User: The target is an ArsR family transcriptional regulator from Pseudomonadota.

Target sequence: MDAFSIQKARREQTRWRVLCWLDAHRPERMTDLALLALVQTLYQDATIHELQRELDYLADRNLLSIKRKGERWAMRLTYQGVDIVEYTVPCPDGIGRPKNPA

Starting minibinder sequence: PSRKEKRYRREAPELIKDFIEIMGRGMDVILDNEDDPEVLRRRVKSVLEKEEEFLERLKEFLPEVEDYPEERRIVENMIRNLEVMIRDVKRKLQ

Predicted starting complex, target first:
């Protein structure tokens, strides 16, 4: 697997795991730094800027909403994001949802 | 199982839950638009006290996981990111 494909898989997995972690803590918002600590269990070298790019990707698709104050972000799933995590709708391209629920 | 492993198994789920909660309290203060500077200062200092207390709890727990690389990495991630949150919360007082 080349470096380009590895980076694509990393982005897609990060997006999926973010949605899952937000779902596990509904209805509370999660902070970007708390999510980063969790993402770093998958990708030890993950940075805040990398995470924020993936959060913007998900927000652009209305899967989560973001409150921003300076460098700190807080996220909450939208109803559309919940539908993805609960497998009630097809998963859009770019999100690494496993074919079957765990 | 060792004494350290038994303590980790007992405490780790609560640590992660408490970490997420305290980070959320930090963010609530960062988002706080309170106009009374004395009230805001009191709220910020209250959160900082709890964040510093939790940071010490994580650091005291770190030796319990020193022989478990994955668990040690999780605790280290929490420490590092809580330290950043503490710095950001402190800036609210400036």
């Amino acid at each position: 697997m080349d470096a380009f494909s590895i980076q694509k898989a990393r982005r897609e997995q990060t997006r999926w795991r973010v949605l899952c972690w937000l779902d596990a803590h509904r209805p509370e918002r999660m902070t970007d730094l708390a999510l980063l600590a969790l993402v770093q269990t998958l990708y030890q070298d993950a940075t805040i800027h990398e995470l924020q790019r993936e959060l913007d990707y998900l927000a652009d698709r209305n899967l989560l909403s973001i409150k921003r104050k300076g460098e700190r972000w807080a996220m909450r799933l939208t109803y559309q994001g919940v539908d993805i995590v609960e497998y009630t709708v097809p998963c859009p391209d770019g999100i690494g949802r496993p074919k079957n629920p765990a | 199982p060792s004494r350290k492993e038994k303590r980790y198994r007992r405490e780790a789920p609560e640590l992660i839950k408490d970490f997420i909660e305290i980070m959320g309290r930090g963010m609530d203060v960062i988002l706080d638009n309170e106009d009374d500077p004395e009230v805001l200062r009191r709220r910020v200092k209250s959160v900082l006290e709890k964040e510093e207390e939790f940071l010490e709890r994580l650091k005291e727990f770190l030796p319990e996981v020193e022989d478990y690389p994955e668990e040690r990495r999780i605790v280290e991630n929490m420490i590092r990111n809580l330290e950043v949150m503490i710095r950001d919360v402190k800036r609210k007082l400036q």

Model: All structures and outcomes discussed here are computed predictions, with no experimental confirmation.

User: What happens if the binder's Asn77 changes to Lys?

Model: The change is predicted to impair binding severely. Asn77, in the binder's third helix, rests against the target's Ala37 and hydrogen bonds to its backbone. Lysine touches the target's Ala37 and Gln40 but makes no such bond, suggesting that a short amide fits here better than a long, charged chain.

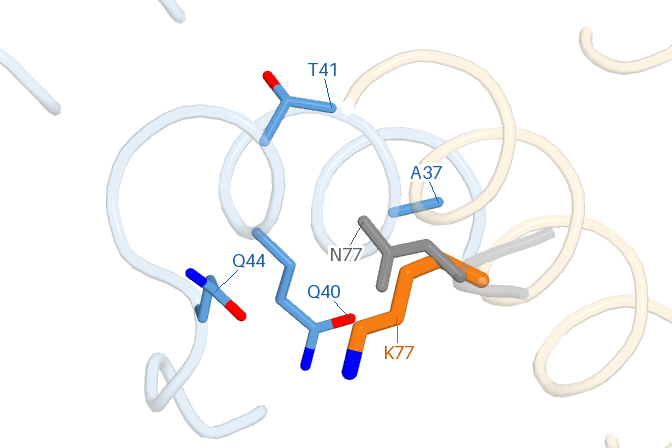
Asn77 to Lys near the target's Ala37, Gln40, Thr41 and Gln44, with the old side chain gray, the new one orange and target residues blue. Throughout, dashed lines are the polar contacts of just the one model drawn; the discussion ignores those that don't recur across predictions.

User: And Met23 to Phe, in the binder's first helix?

Model: A large loss of binding is predicted. Met23 lies against the target's Leu33 and Ala34, whereas the phenylalanine candidate cannot be placed reliably on the target. Both side chains are hydrophobic, so the rigid ring may be the wrong shape for a space that flexible methionine can fill.

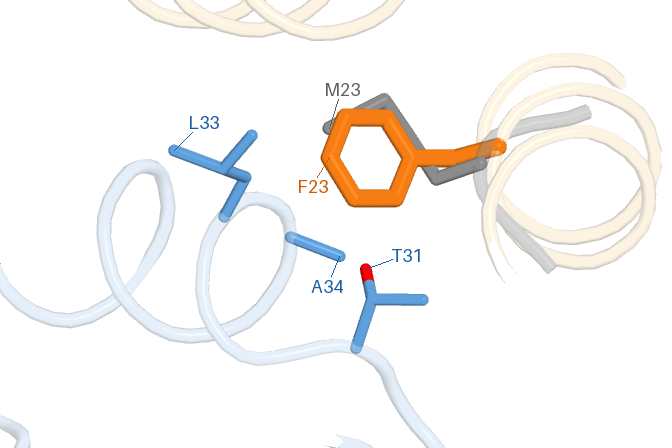
Met23 to Phe, overlaid on the earlier design's pose, beside the target's Thr31, Leu33 and Ala34.

User: How does Ile20 to Ser fare?

Model: It is predicted to impair binding greatly. The binder's Ile20 touches the target's His25 and Met30, but serine reaches only His25. Contacts also shift elsewhere, though the likely cost is the lost hydrophobic contact with Met30.

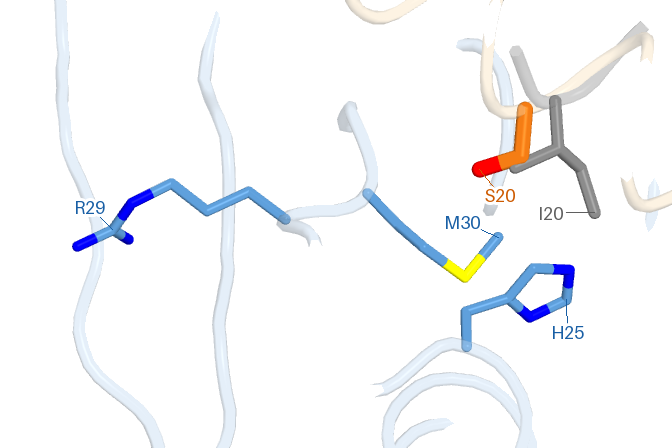
Ile20 to Ser, with the target's His25, Arg29 and Met30.

User: What about Ile20 to Glu?

Model: Predicted binding again falls sharply, and no dependable bound arrangement emerges. Glutamate is longer than serine, but it brings a charge to where isoleucine meets the target's His25 and Met30. Together, these candidates suggest that the position needs nonpolar bulk.

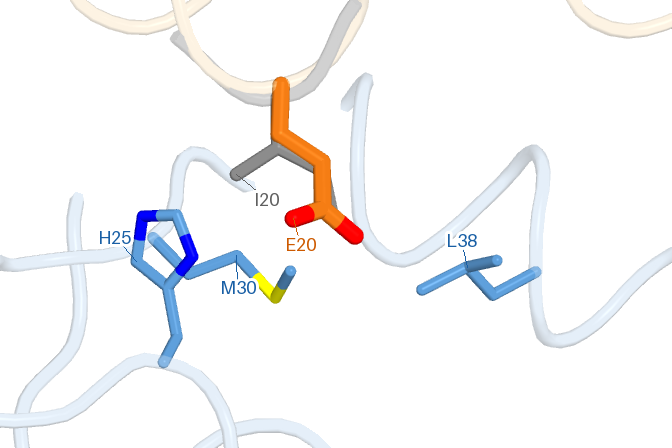
Ile20 to Glu, with the target's His25, Met30 and Leu38.

User: What does Met27 to Phe do?

Model: This is predicted to improve binding, and the candidate becomes the working design. In the binder's first helix, Met27 touches the target's Thr31, Arg72, Trp73 and Ala74. Phenylalanine keeps these neighbors and also reaches the target's Arg29 and Lys67, so its broad ring probably fills the site more fully. The gain comes despite a reshuffle in the binder's third helix, where Asn77 and Asn81 lose their hydrogen bonds and Asn81 finds a new one to the backbone of the target's Leu33.

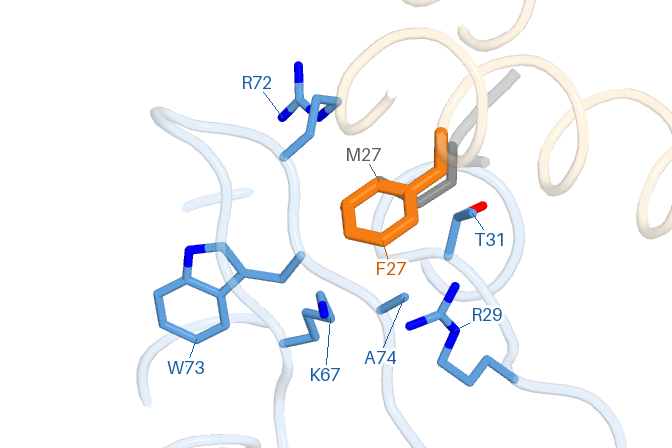
Met27 to Phe among the target's Arg29, Thr31, Lys67, Arg72, Trp73 and Ala74.

User: Suppose the binder's Asp88 changes to Lys.

Model: That is predicted to impair binding heavily. Asp88, in the third helix, forms a salt bridge with the target's Arg72. With lysine, the binder's position becomes uncertain, plausibly because an attraction gives way to repulsion between positive charges.

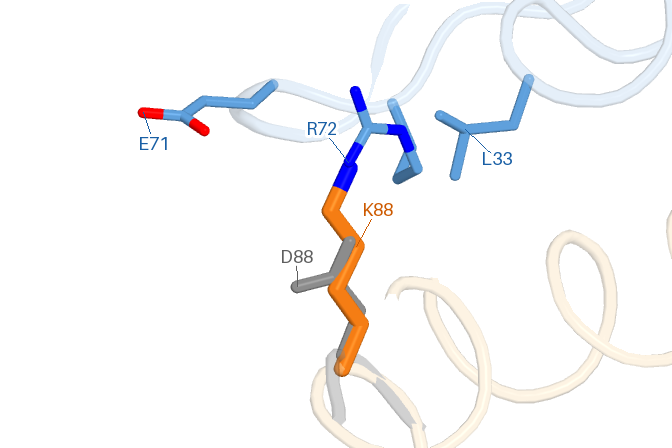
Asp88 to Lys, overlaid on the earlier design's pose, near the target's Leu33, Glu71 and Arg72.

User: And Leu31 to Asp in the binder?

Model: Binding is predicted to improve, so Asp31 joins Phe27 in the working design. Leucine, in the first helix, lies against the target's Lys67 and Lys69, and aspartate keeps both contacts while adding salt bridges to them. Elsewhere, the binder's Phe27 reaches the target's Lys69, and its Asn77 and Arg80 hydrogen bond to the target's Ala37 backbone and Gln40, respectively. An acid suits a lysine-rich surface, but the benefit could also come from removing the bulky leucine.

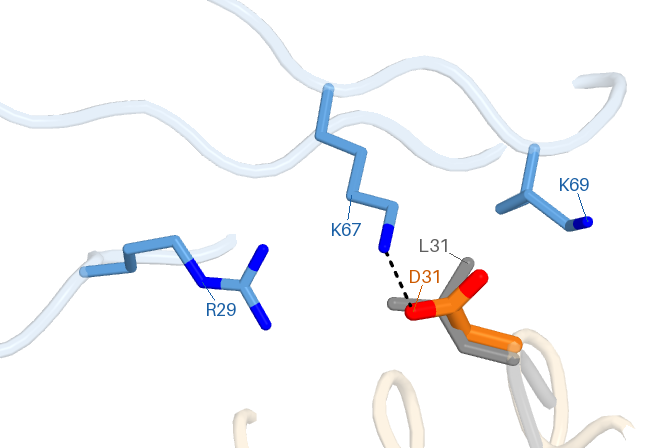
Leu31 to Asp, with the target's Arg29, Lys67 and Lys69.

User: What follows from Ile30 to Met?

Model: The candidate is predicted to bind less well than the working design. Either side chain at this first-helix position touches the target's Arg72, so the local contact does not explain the result. The binder's Asn77, Arg80 and Asn81 lose hydrogen bonds to the target's Ala37 and Gln40, which may reflect a small shift in how the binder sits.

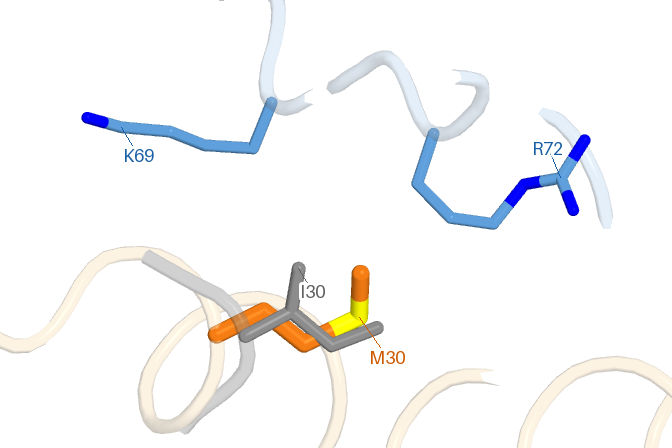
Ile30 to Met, with the target's Lys69 and Arg72.

User: Does Arg3 to Pro make a difference?

Model: Predicted binding stays about the same, and the change is not carried forward. Neither residue makes lasting contact with the target. Proline often disrupts helices, but this position is at the start of the binder's first helix, where it is more easily tolerated.

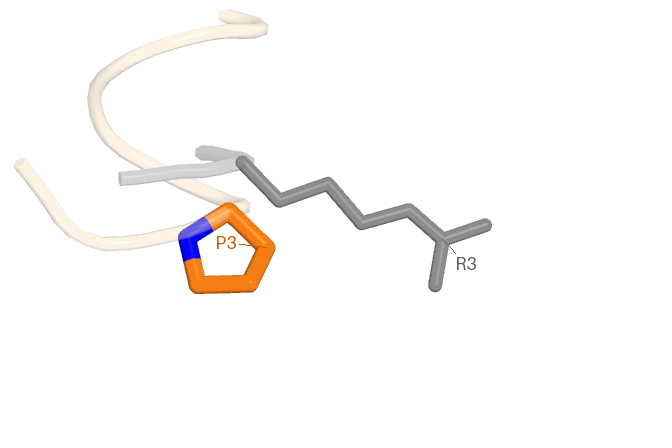
Arg3 to Pro, with no target residue close enough to be drawn.

User: What if the binder's Phe27 changes to Leu?

Model: The prediction is a steep drop in binding. Phenylalanine spans the target's surface from Arg29 and Thr31 to Trp73 and Ala74, while the leucine candidate finds no well-defined placement. Since methionine also gives a complex, hydrophobicity alone seems insufficient: shorter, branched leucine may lack the necessary reach or shape.

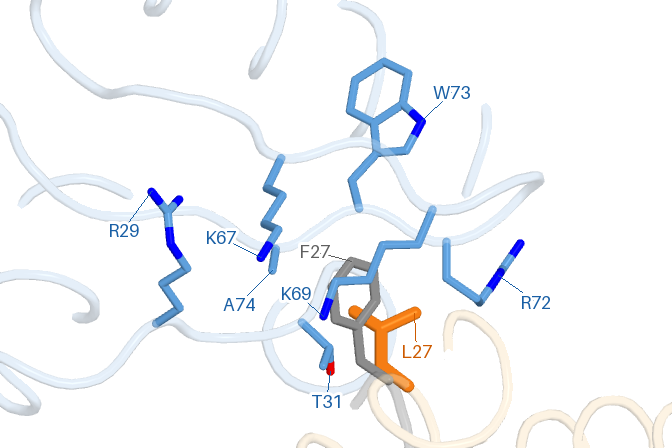
Phe27 to Leu among the target's Arg29, Thr31, Lys67, Lys69, Arg72, Trp73 and Ala74.

User: How about Asp28 to Tyr?

Model: It is predicted to impair binding. Asp28, in the binder's first helix, makes a salt bridge with the target's Arg29, and tyrosine offers no steady contact in return. The binder's Asn77 and Arg80 also lose their hydrogen bonds, so the missing charge pair may be only part of the reason.

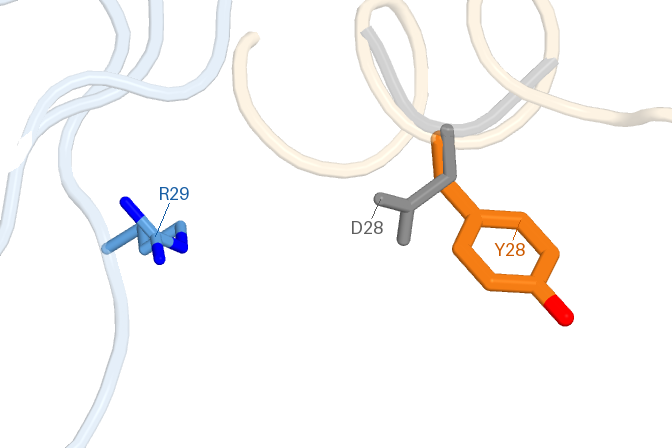
Asp28 to Tyr beside the target's Arg29.

User: And the binder's Asp31 to Ala?

Model: Binding is predicted to be essentially unchanged, and the working design keeps aspartate. Alanine still touches the target's Lys69 but gives up the salt bridges to it and Lys67. The binder's Asp28 also loses its bridge to the target's Arg29, while the binder's Arg73 gains a hydrogen bond to the target's Gln44. These salt bridges therefore look dispensable, and the earlier gain at position 31 may owe more to replacing leucine with something smaller.

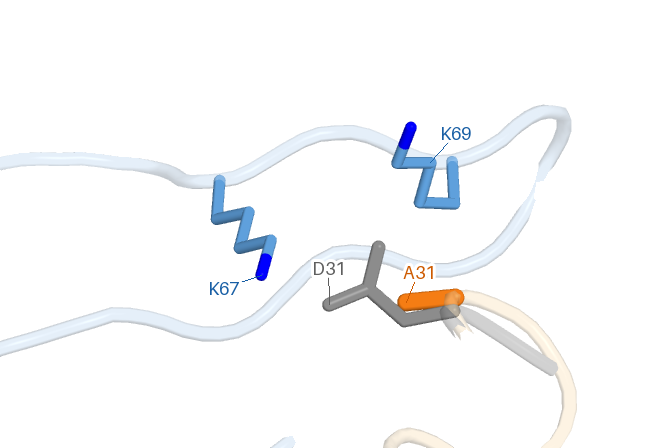
Asp31 to Ala, with the target's Lys67 and Lys69.

User: What is the effect of Met23 to Arg?

Model: The change is predicted to impair binding drastically, leaving no trustworthy model of the complex. Arginine would put a large, charged group where the binder's methionine meets the target's nonpolar Leu33 and Ala34. Along with the phenylalanine result, this suggests a snug site that prefers a slim hydrophobic chain.

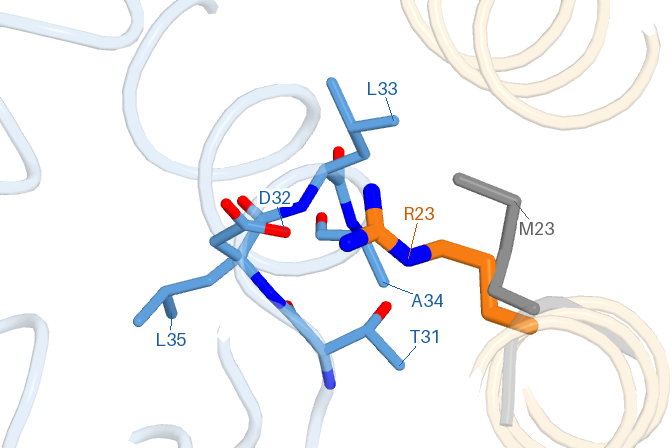
Met23 to Arg, overlaid on the earlier design's pose, near the target's Thr31, Asp32, Leu33, Ala34 and Leu35.

User: How does Met85 to Ile compare?

Model: Its predicted binding is far weaker than the working design's. From the binder's third helix, Met85 extends to the target's Thr31, Leu33 and Arg72. Isoleucine retains only Leu33, probably because it is shorter and branches close to the backbone.

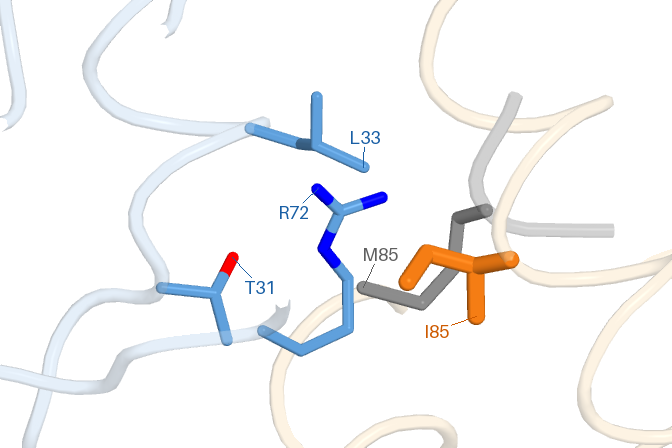
Met85 to Ile, with the target's Thr31, Leu33 and Arg72.

User: What about Arg80 to Ile?

Model: No appreciable change in binding is predicted, so arginine stays. Arg80, in the binder's third helix, hydrogen bonds to the target's Gln40, while isoleucine makes no persistent contact. That bond seems to contribute little, as is common for exposed polar contacts that compete with water.

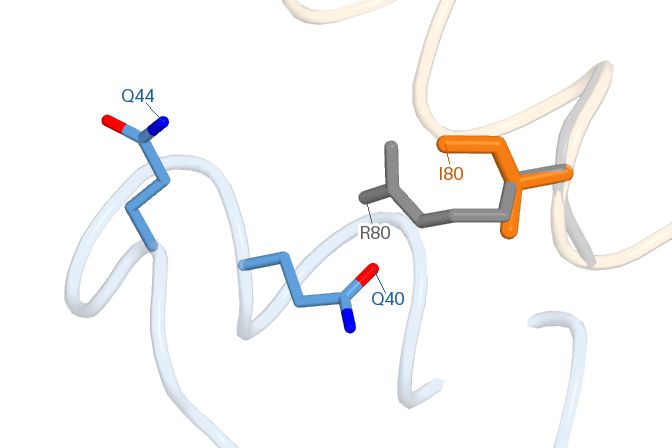
Arg80 to Ile, with the target's Gln40 and Gln44.

User: And Phe19 to Glu?

Model: Here binding is predicted to suffer greatly. Phe19, in the binder's first helix, covers the target's Ala34 and Ala37, and the glutamate candidate has no reliable docked position. Alanine side chains offer a carboxylate no partner, so the patch likely needs a nonpolar cover.

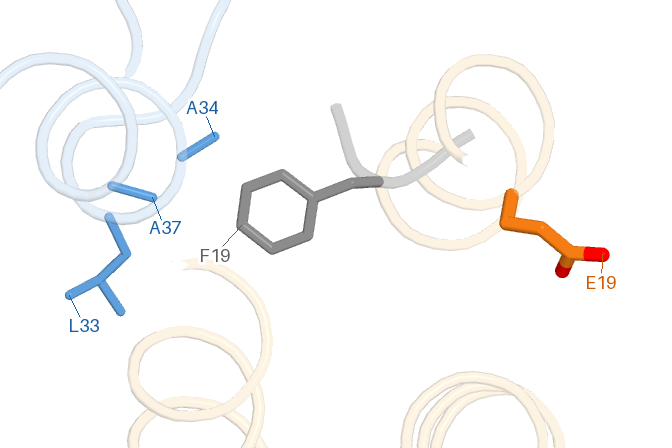
Phe19 to Glu, overlaid on the earlier design's pose, near the target's Leu33, Ala34 and Ala37.

User: Which design is best overall?

Model: The working design, which carries Met27 to Phe and Leu31 to Asp. It is predicted to bind far better than the starting design, and its interface is modelled with confidence.

Final sequence: PSRKEKRYRREAPELIKDFIEIMGRGFDVIDDNEDDPEVLRRRVKSVLEKEEEFLERLKEFLPEVEDYPEERRIVENMIRNLEVMIRDVKRKLQ

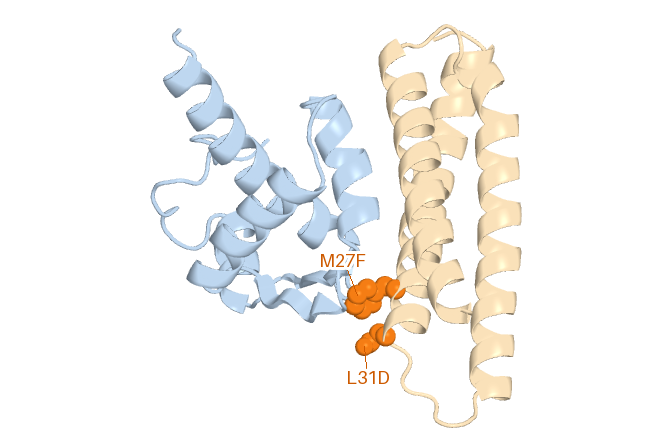
The whole final complex, with the target pale blue, the binder pale orange and the side chains changed from the start, Phe27 and Asp31, as orange spheres.

User: What does this target want from a binder?

Model: The predictions favor a closely fitted hydrophobic core contributed by the binder's first and third helices. That means Phe19 over the target's Ala34 and Ala37, Ile20 against its His25 and Met30, and slim, flexible methionines at binder positions 23 and 85 around its Leu33. Binder position 27 does best with a broad aromatic ring beside the target's Trp73, and position 30 prefers isoleucine to methionine.

Among polar contacts, they favor the binder's short Asn77 at the target's Ala37 backbone, and its acidic Asp88 and Asp28 facing the target's Arg72 and Arg29, respectively. Binder position 31 does equally well with aspartate or alanine, and positions 3 and 80 tolerate the changes tried.

They disfavor charged or small polar side chains in the core, lysine at binder positions 77 and 88, and hydrophobic swaps that alter the fit, such as a ring at 23, leucine at 27 or isoleucine at 85.